# Editing a nanobody against a RelE/ParE family protein

The target was a plasmid stabilization system protein of the RelE/ParE family from Capnocytophaga. All structures and binding effects described here were computed, and none was measured.

Target sequence: MEIIWSKGAIRSLNATLKYWIKHNKSDAYSKKLYKMVSDELSNLSEKIESKVLVPFFEPDKILIDKKYSIFYKVNWENNELLIVRFWDNRRNPANLKLKIKEL

Starting nanobody: QVQLVESGGGLVQAGGSLRLSCAVSGRDFSKLIVGWFRQAPGKEREFVAGIYVSNGRTYVADSAKGRFTISRDNAKNSVYLQMDSLKPEDTALYYCAAELFELDRRTGEIVIERYWGQGTQVTVSS

In silico complex, binder last:
Amino acid sequence: MEIIWSKGAIRSLNATLKYWIKHNKSDAYSKKLYKMVSDELSNLSEKIESKVLVPFFEPDKILIDKKYSIFYKVNWENNELLIVRFWDNRRNPANLKLKIKEL
Amino acid sequence: QVQLVESGGGLVQAGGSLRLSCAVSGRDFSKLIVGWFRQAPGKEREFVAGIYVSNGRTYVADSAKGRFTISRDNAKNSVYLQMDSLKPEDTALYYCAAELFELDRRTGEIVIERYWGQGTQVTVSS
């Protein structure tokens, strides 16, 4: 299954990686975090066909290092795993808005 | 746009059966997630069942599992909710809903659109 990052999600990941490089004065954790993200998404992509996905609910999520959530949707027609959000779980949850246009 | 028209509601005795229909018009039927919600007076809207039209994957809420079946007919652009062993607790206004999501190439964002029908009343008498 192809992994497709929304622009907002990739920006959030990159900002987090840069923050830890600056904060730690080292790239060691950012390299580890990037590998954890890549490994978890590859594992999810391999197992996605057997997962129970509930229609109409908020995007499903996976936890990364207990600190971050990756929110995703599956486009079964195109065989795509869409990465909707990369989120720092310590941020104010009121700022976690997934825009659904009700029509 | 996507438009949804529900039918098949009515009055039925406990233990009976009904089949709800949701006729879908507009674009992209095969790309939709289609399903049913219900709302009883004084209660919040509740998910009942859904289907991924593209591959026929379904999910039925625990309250309806074993009694309700969701299906699709691609030739008629329609989704059905077969409701068996009905109970008075199933009395509600039943809404068809559809969801479409894709990557918007212009903005790079995931766009999620959700469409609602007007609802069809189901009343189960004891």

Residues are numbered sequentially along each chain, without an antibody numbering scheme.

In the starting design, the binder's Ile33, Phe37, Phe47, Ala97 and Glu99 gathered around Phe56 in a target loop, while CDR2 lay against target Trp76 and Glu77. In CDR3, Glu99 formed a salt bridge with target Lys73, and Ile110 rested on target Ser6, Leu82 and Val84. The binder's Ile112, Arg114 and Trp116 made backbone hydrogen bonds to the target's last strand. Each mutant was compared with its parent, the best design up to that point.

Mutant 1. Arginine 57 to tyrosine in CDR2, with glutamate 99 to lysine in CDR3, was predicted to be strongly deleterious. Tyr57 still touched target Trp76 but lost the hydrogen bond to the backbone of target Glu49. Lys99 formed a salt bridge with target Asp60 in place of the one to Lys73, and the pose shifted. Reversing a charge beside a lysine probably hurt, though neither edit was tested alone.

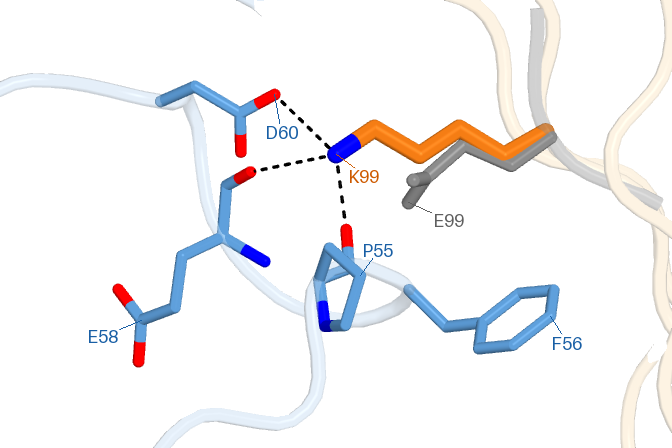
Glutamate 99 to lysine near target Pro55, Phe56, Glu58 and Asp60, with the parent laid onto the new pose, the old side chain gray, the new one orange and target residues blue. The close-ups each come from a single predicted structure, whose polar contacts are dashed; the text goes by what most predictions agree on, which may be fewer bonds.

Mutant 2. Glycine 50 to serine in CDR2 and phenylalanine 101 to asparagine in CDR3 gave a better predicted binder. Where glycine had only grazed target Pro55, Ser50 reached target Phe56. The smaller Asn101 kept target Lys73 but gave up the ring's packing against Val74, Asn75 and Leu82. Binder Glu99 also gained a hydrogen bond to the backbone of target Phe56, so a closer fit at the loop may have outweighed the lost packing. Both edits were carried forward.

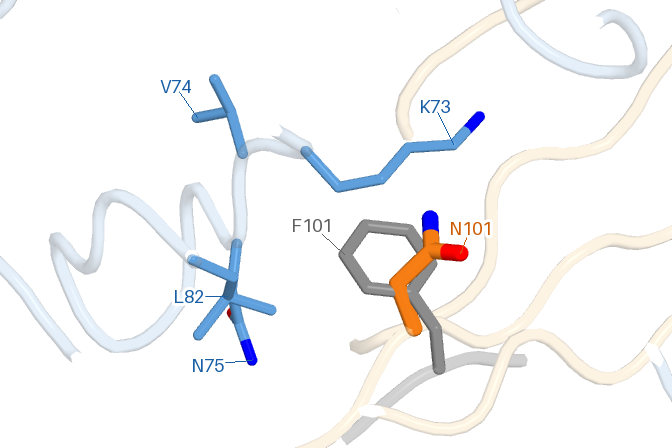
Phenylalanine 101 to asparagine beside target Lys73, Val74, Asn75 and Leu82.

Mutant 3. Isoleucine 33 to arginine in CDR1, paired with arginine 57 to lysine, was predicted to be neutral. Arg33 stayed against target Phe56 and traded contact with Pro55 for a hydrogen bond to the Val54 backbone. Lys57 lost arginine's hydrogen bond and salt bridge to target Glu49 and hardly reached the surface. Gains and losses may have cancelled, and the parent was retained.

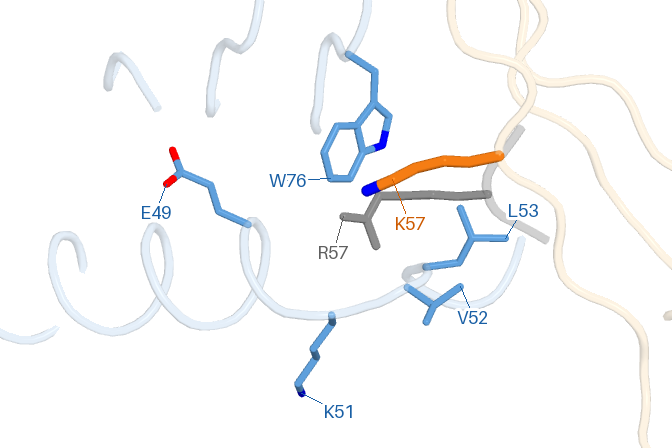
Arginine 57 to lysine near target Glu49, Lys51, Leu53 and Trp76.

Mutant 4. Serine 50 to threonine left predicted binding about the same. With an extra methyl group, this CDR2 residue touched target Pro55 instead of Phe56. One loop contact apparently served as well as the other, and serine stayed.

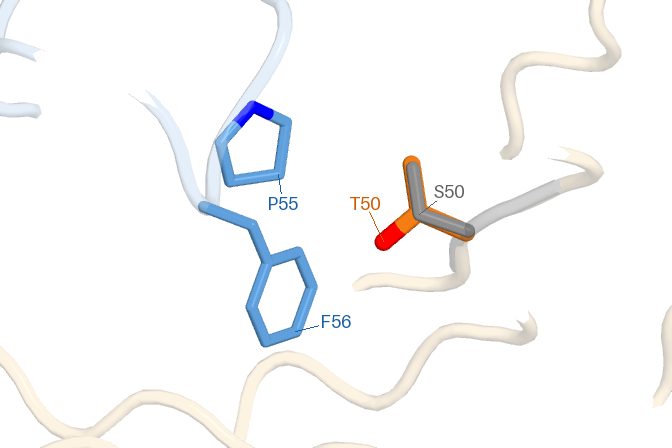
Serine 50 to threonine beside target Pro55 and Phe56.

Mutant 5. Serine 50 to leucine was predicted to be neutral. The larger side chain met target Val54 instead of Phe56, while binder Glu99 lost its hydrogen bond to the loop's backbone. The position seemed to tolerate hydrophobic bulk without profiting from it, and the edit was not kept.

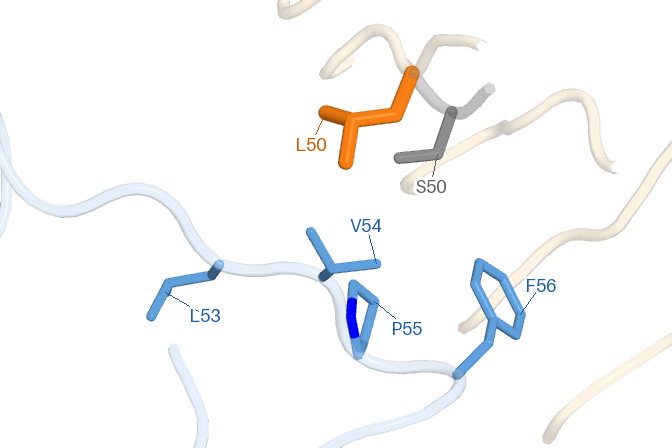
Serine 50 to leucine along target Leu53, Val54, Pro55 and Phe56.

Mutant 6. With glycine 35 to valine in CDR1 and isoleucine 112 to aspartate in CDR3, the nanobody was predicted to bind more weakly. Val35 pressed against target Pro55 and Phe56, but binder Ile33 lost its own contact with Phe56. Asp112 kept the backbone bond to target Lys101 and the contact with Ile100, yet no longer touched Lys73. Either crowding at the loop or a charge beside hydrophobic Ile100 could have been responsible. Both edits were dropped.

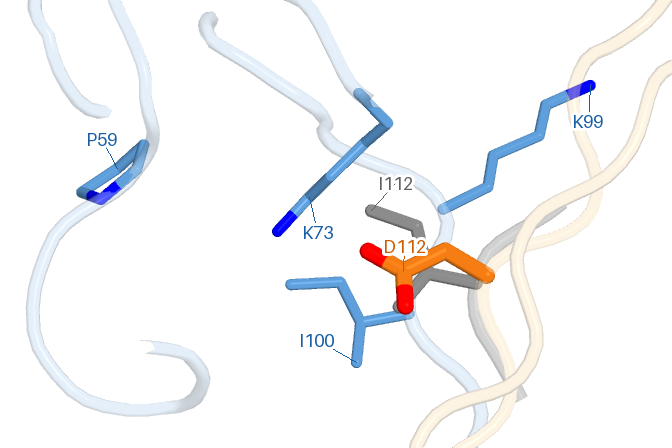
Isoleucine 112 to aspartate among target Pro59, Lys73, Lys99 and Ile100.

Mutant 7. For isoleucine 33 to valine in CDR1 with leucine 103 to phenylalanine in CDR3, the predicted effect was positive. Val33 still touched target Pro55 and Phe56, and Phe103 touched target Ile4 as leucine had. Both positions remained hydrophobic, and their unchanged partners did not explain the gain. This mutant became the parent.

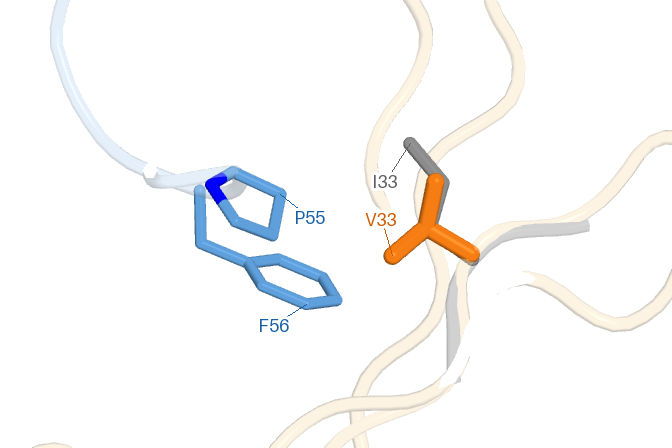
Isoleucine 33 to valine beside target Pro55 and Phe56.

Mutant 8. Arginine 57 to threonine in CDR2 and arginine 114 to tryptophan in CDR3 made a poorer predicted binder. Thr57 touched target Lys51 but lost Glu49 and Trp76. Trp114 preserved the backbone pairing with the target's last strand, but lost the salt bridge to target Glu102 and the hydrogen bonds to the backbone of Phe56 and Phe57. The arginines' polar contacts were probably worth more than relief from the like charges of binder Arg114 and target Lys73. Both arginines stayed.

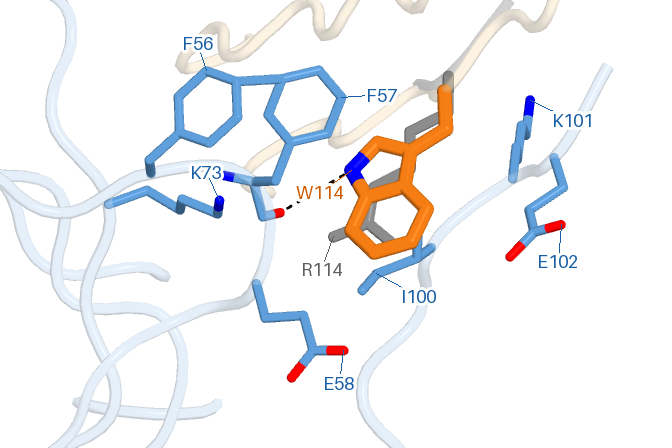
Arginine 114 to tryptophan near target Phe56, Phe57, Lys73, Ile100 and Glu102.

Mutant 9. Alanine 98 to glycine and glutamate 99 to isoleucine, neighbors in CDR3, had a large negative predicted effect. Gly98 lost only a glancing contact with target Phe56. Ile99 still lay against that ring but had no charge to pair with target Lys73. The missing salt bridge was a likely cause, although glycine may also have loosened CDR3. The parent stood.

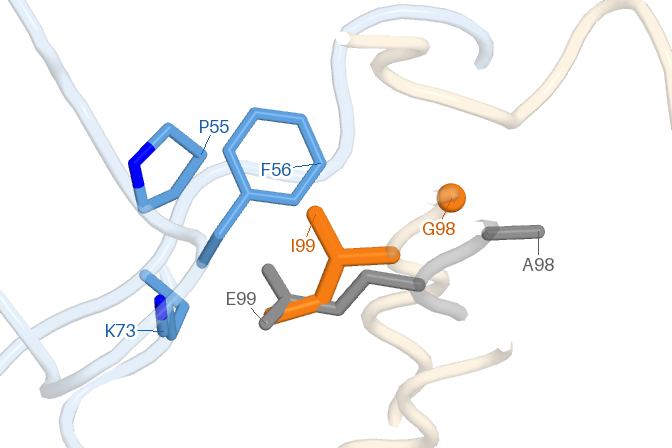
Alanine 98 to glycine and glutamate 99 to isoleucine near target Pro55, Phe56 and Lys73.

Mutant 10. Glycine 35 to arginine in CDR1 was predicted to be deleterious. Arg35 reached target Phe57 but brought a positive charge close to target Lys73, and the binder's Val33 and Phe37 lost contact with target Phe56. Valine here had also coincided with residue 33 losing that contact, suggesting that bulk disturbed the packing, now with repulsion added. Glycine was retained.

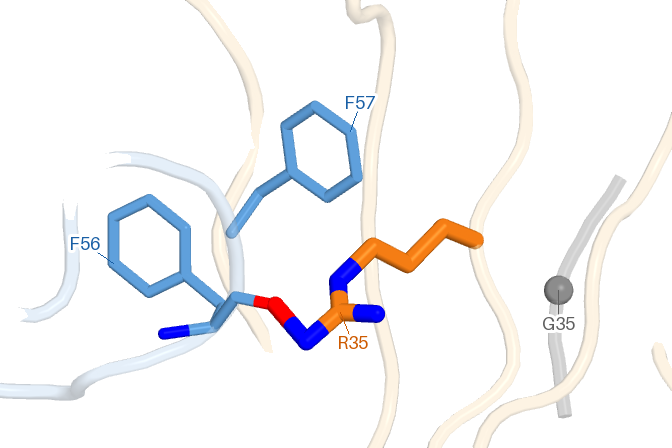
Glycine 35 to arginine beside target Phe56 and Phe57.

Mutant 11. Isoleucine 110 to glutamine in CDR3 produced a much poorer predicted binder. Gln110 kept target Leu82 and Val84 but lost Ser6 and Ile83, and nearby binder Ile112 came away from target Lys73 and Val84. New contacts elsewhere, including a salt bridge from binder Arg105 to target Glu2, did not compensate. A polar amide apparently suited this hydrophobic strand surface badly, and the edit was discarded.

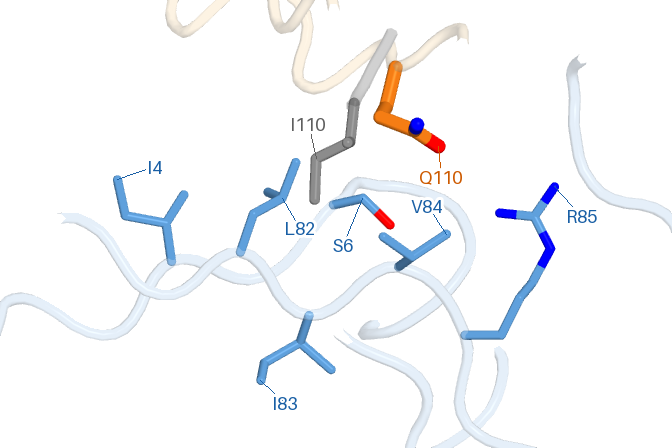
Isoleucine 110 to glutamine near target Ser6, Leu82, Ile83 and Val84.

Mutant 12. Serine 30 to tyrosine in CDR1 with tyrosine 115 to tryptophan in CDR3 had essentially no predicted effect. Tyr30 replaced a hydrogen bond to target Glu77 with packing against it, and Trp115 lay on target Leu103 as tyrosine had. Neither larger side chain found a new partner, and neither was kept.

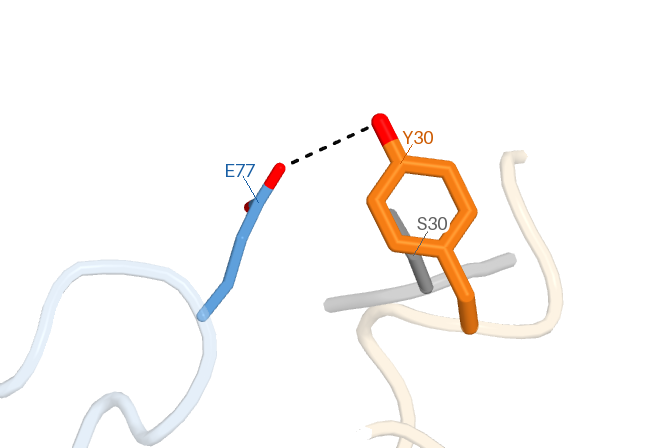
Serine 30 to tyrosine beside target Glu77.

Mutant 13. After glycine 108 to tyrosine and isoleucine 110 to phenylalanine, both in CDR3, the design was predicted to bind far more weakly. Tyr108 kept the backbone hydrogen bond to target Lys7 and added packing there. Phe110 held target Leu82 and Val84 and reached Lys73, but lost Ser6 and Ile83, as glutamine had. Shape therefore seemed to matter at position 110 as well as hydrophobicity, although replacing the flexible glycine may have contributed. The parent was unchanged.

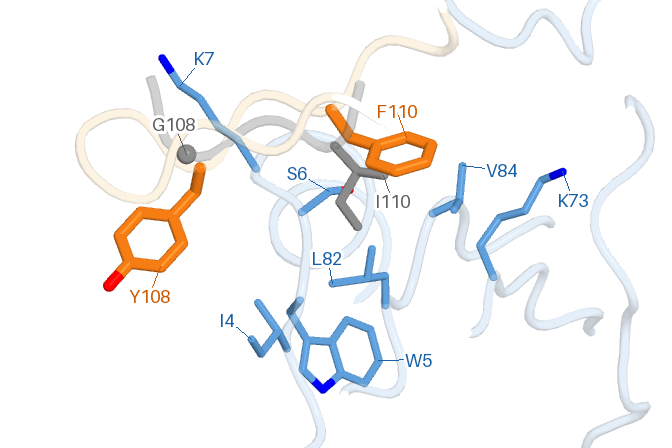
Glycine 108 to tyrosine and isoleucine 110 to phenylalanine near target Ser6, Lys7, Lys73, Leu82 and Val84.

Mutant 14. Glutamate 99 to leucine with isoleucine 110 to leucine was predicted to be highly deleterious. The mutant could not be placed reliably on the target, so its contacts were unknown. Leu99 could not have kept the salt bridge to target Lys73, and the different branching of Leu110 may have fitted the target's Leu82 to Val84 strand less well. Neither edit went forward.

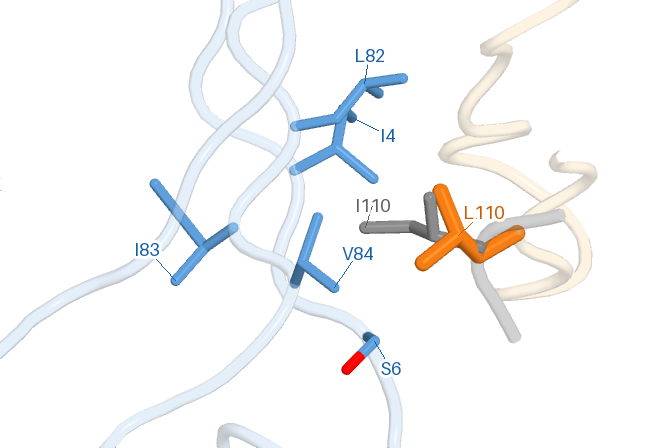
Isoleucine 110 to leucine, with the mutant laid onto the parent's pose, near target Ser6, Leu82, Ile83 and Val84.

Mutant 15. Tyrosine 52 to isoleucine in CDR2 was predicted to be beneficial. Ile52 lay against target Trp76, as tyrosine had. The binder's Ser54 and Asn55 left that ring and its Lys31 left target Glu77, while its Asn101 gained a hydrogen bond to the backbone of target Val74. The smaller hydrophobic side chain may have let the surrounding loops settle better despite the lost contacts. The edit was carried forward.

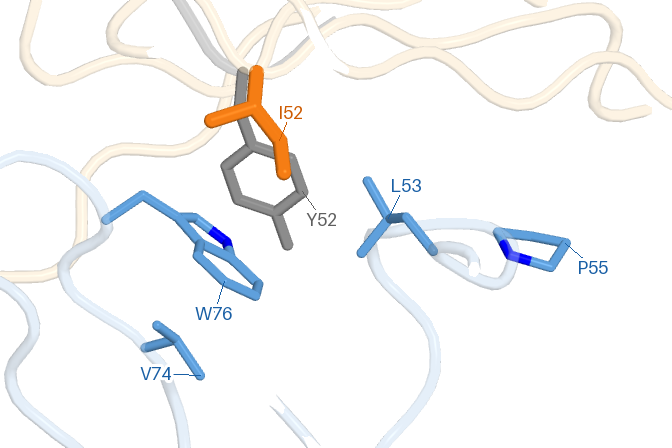
Tyrosine 52 to isoleucine among target Leu53, Pro55, Val74 and Trp76.

Mutant 16. For glutamate 99 to isoleucine with threonine 107 to tyrosine, both in CDR3, the predicted effect was strongly negative. In the parent, Glu99 had touched target Phe57 and paired with Lys73, whereas Thr107 only brushed target Lys7. No dependable model of the mutant complex emerged, so blaming the lost charge pair remained an inference. The parent was kept.

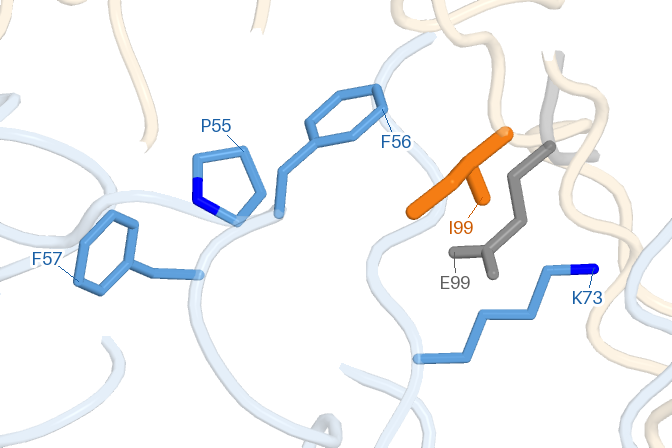
Glutamate 99 to isoleucine near target Pro55, Phe56, Phe57 and Lys73.

The best design overall was mutant 15, a far better predicted binder than the start, with a confidently modelled interface. It carried isoleucine 33 to valine, glycine 50 to serine, tyrosine 52 to isoleucine, phenylalanine 101 to asparagine and leucine 103 to phenylalanine.

Final nanobody: QVQLVESGGGLVQAGGSLRLSCAVSGRDFSKLVVGWFRQAPGKEREFVASIIVSNGRTYVADSAKGRFTISRDNAKNSVYLQMDSLKPEDTALYYCAAELNEFDRRTGEIVIERYWGQGTQVTVSS

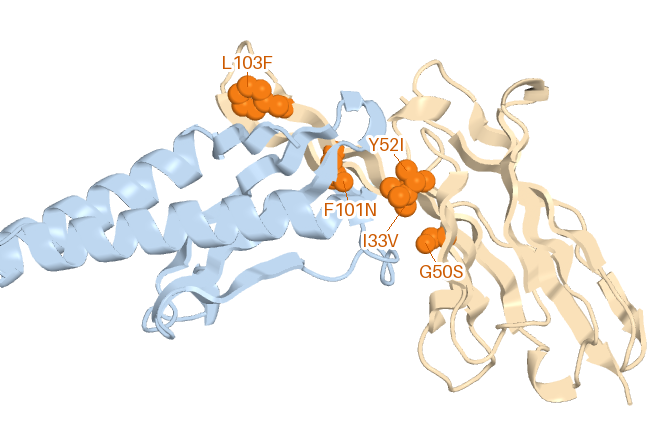
The final complex, with the target pale blue, the binder pale orange and side chains that differ from the start as orange spheres.

Against this target, the predictions favored isoleucine at binder position 110, on the target's Leu82 to Val84 strand, and glutamate at 99, opposite target Lys73. Every mutant that replaced either fared much worse, although Glu99 was never edited alone. Along the target's last strand, they favored backbone pairing supported by the binder's hydrophobic Ile112 and positively charged Arg114, also on the evidence of paired edits.

Around target Phe56 and Phe57, the preferred binder offered a hydrophobic lining of Val33, Phe37, Phe47 and Ala97, with glycine at 35, while serine, threonine and leucine served similarly at 50. It set Ile52 against target Trp76, polar Asn101 by the backbone of target Val74, and Phe103 on target Ile4. The predictions argued against added positive charge near target Lys73, bulk at binder position 35, and polar or aromatic replacements at 110, and they gave no reward for larger side chains at 30 and 115.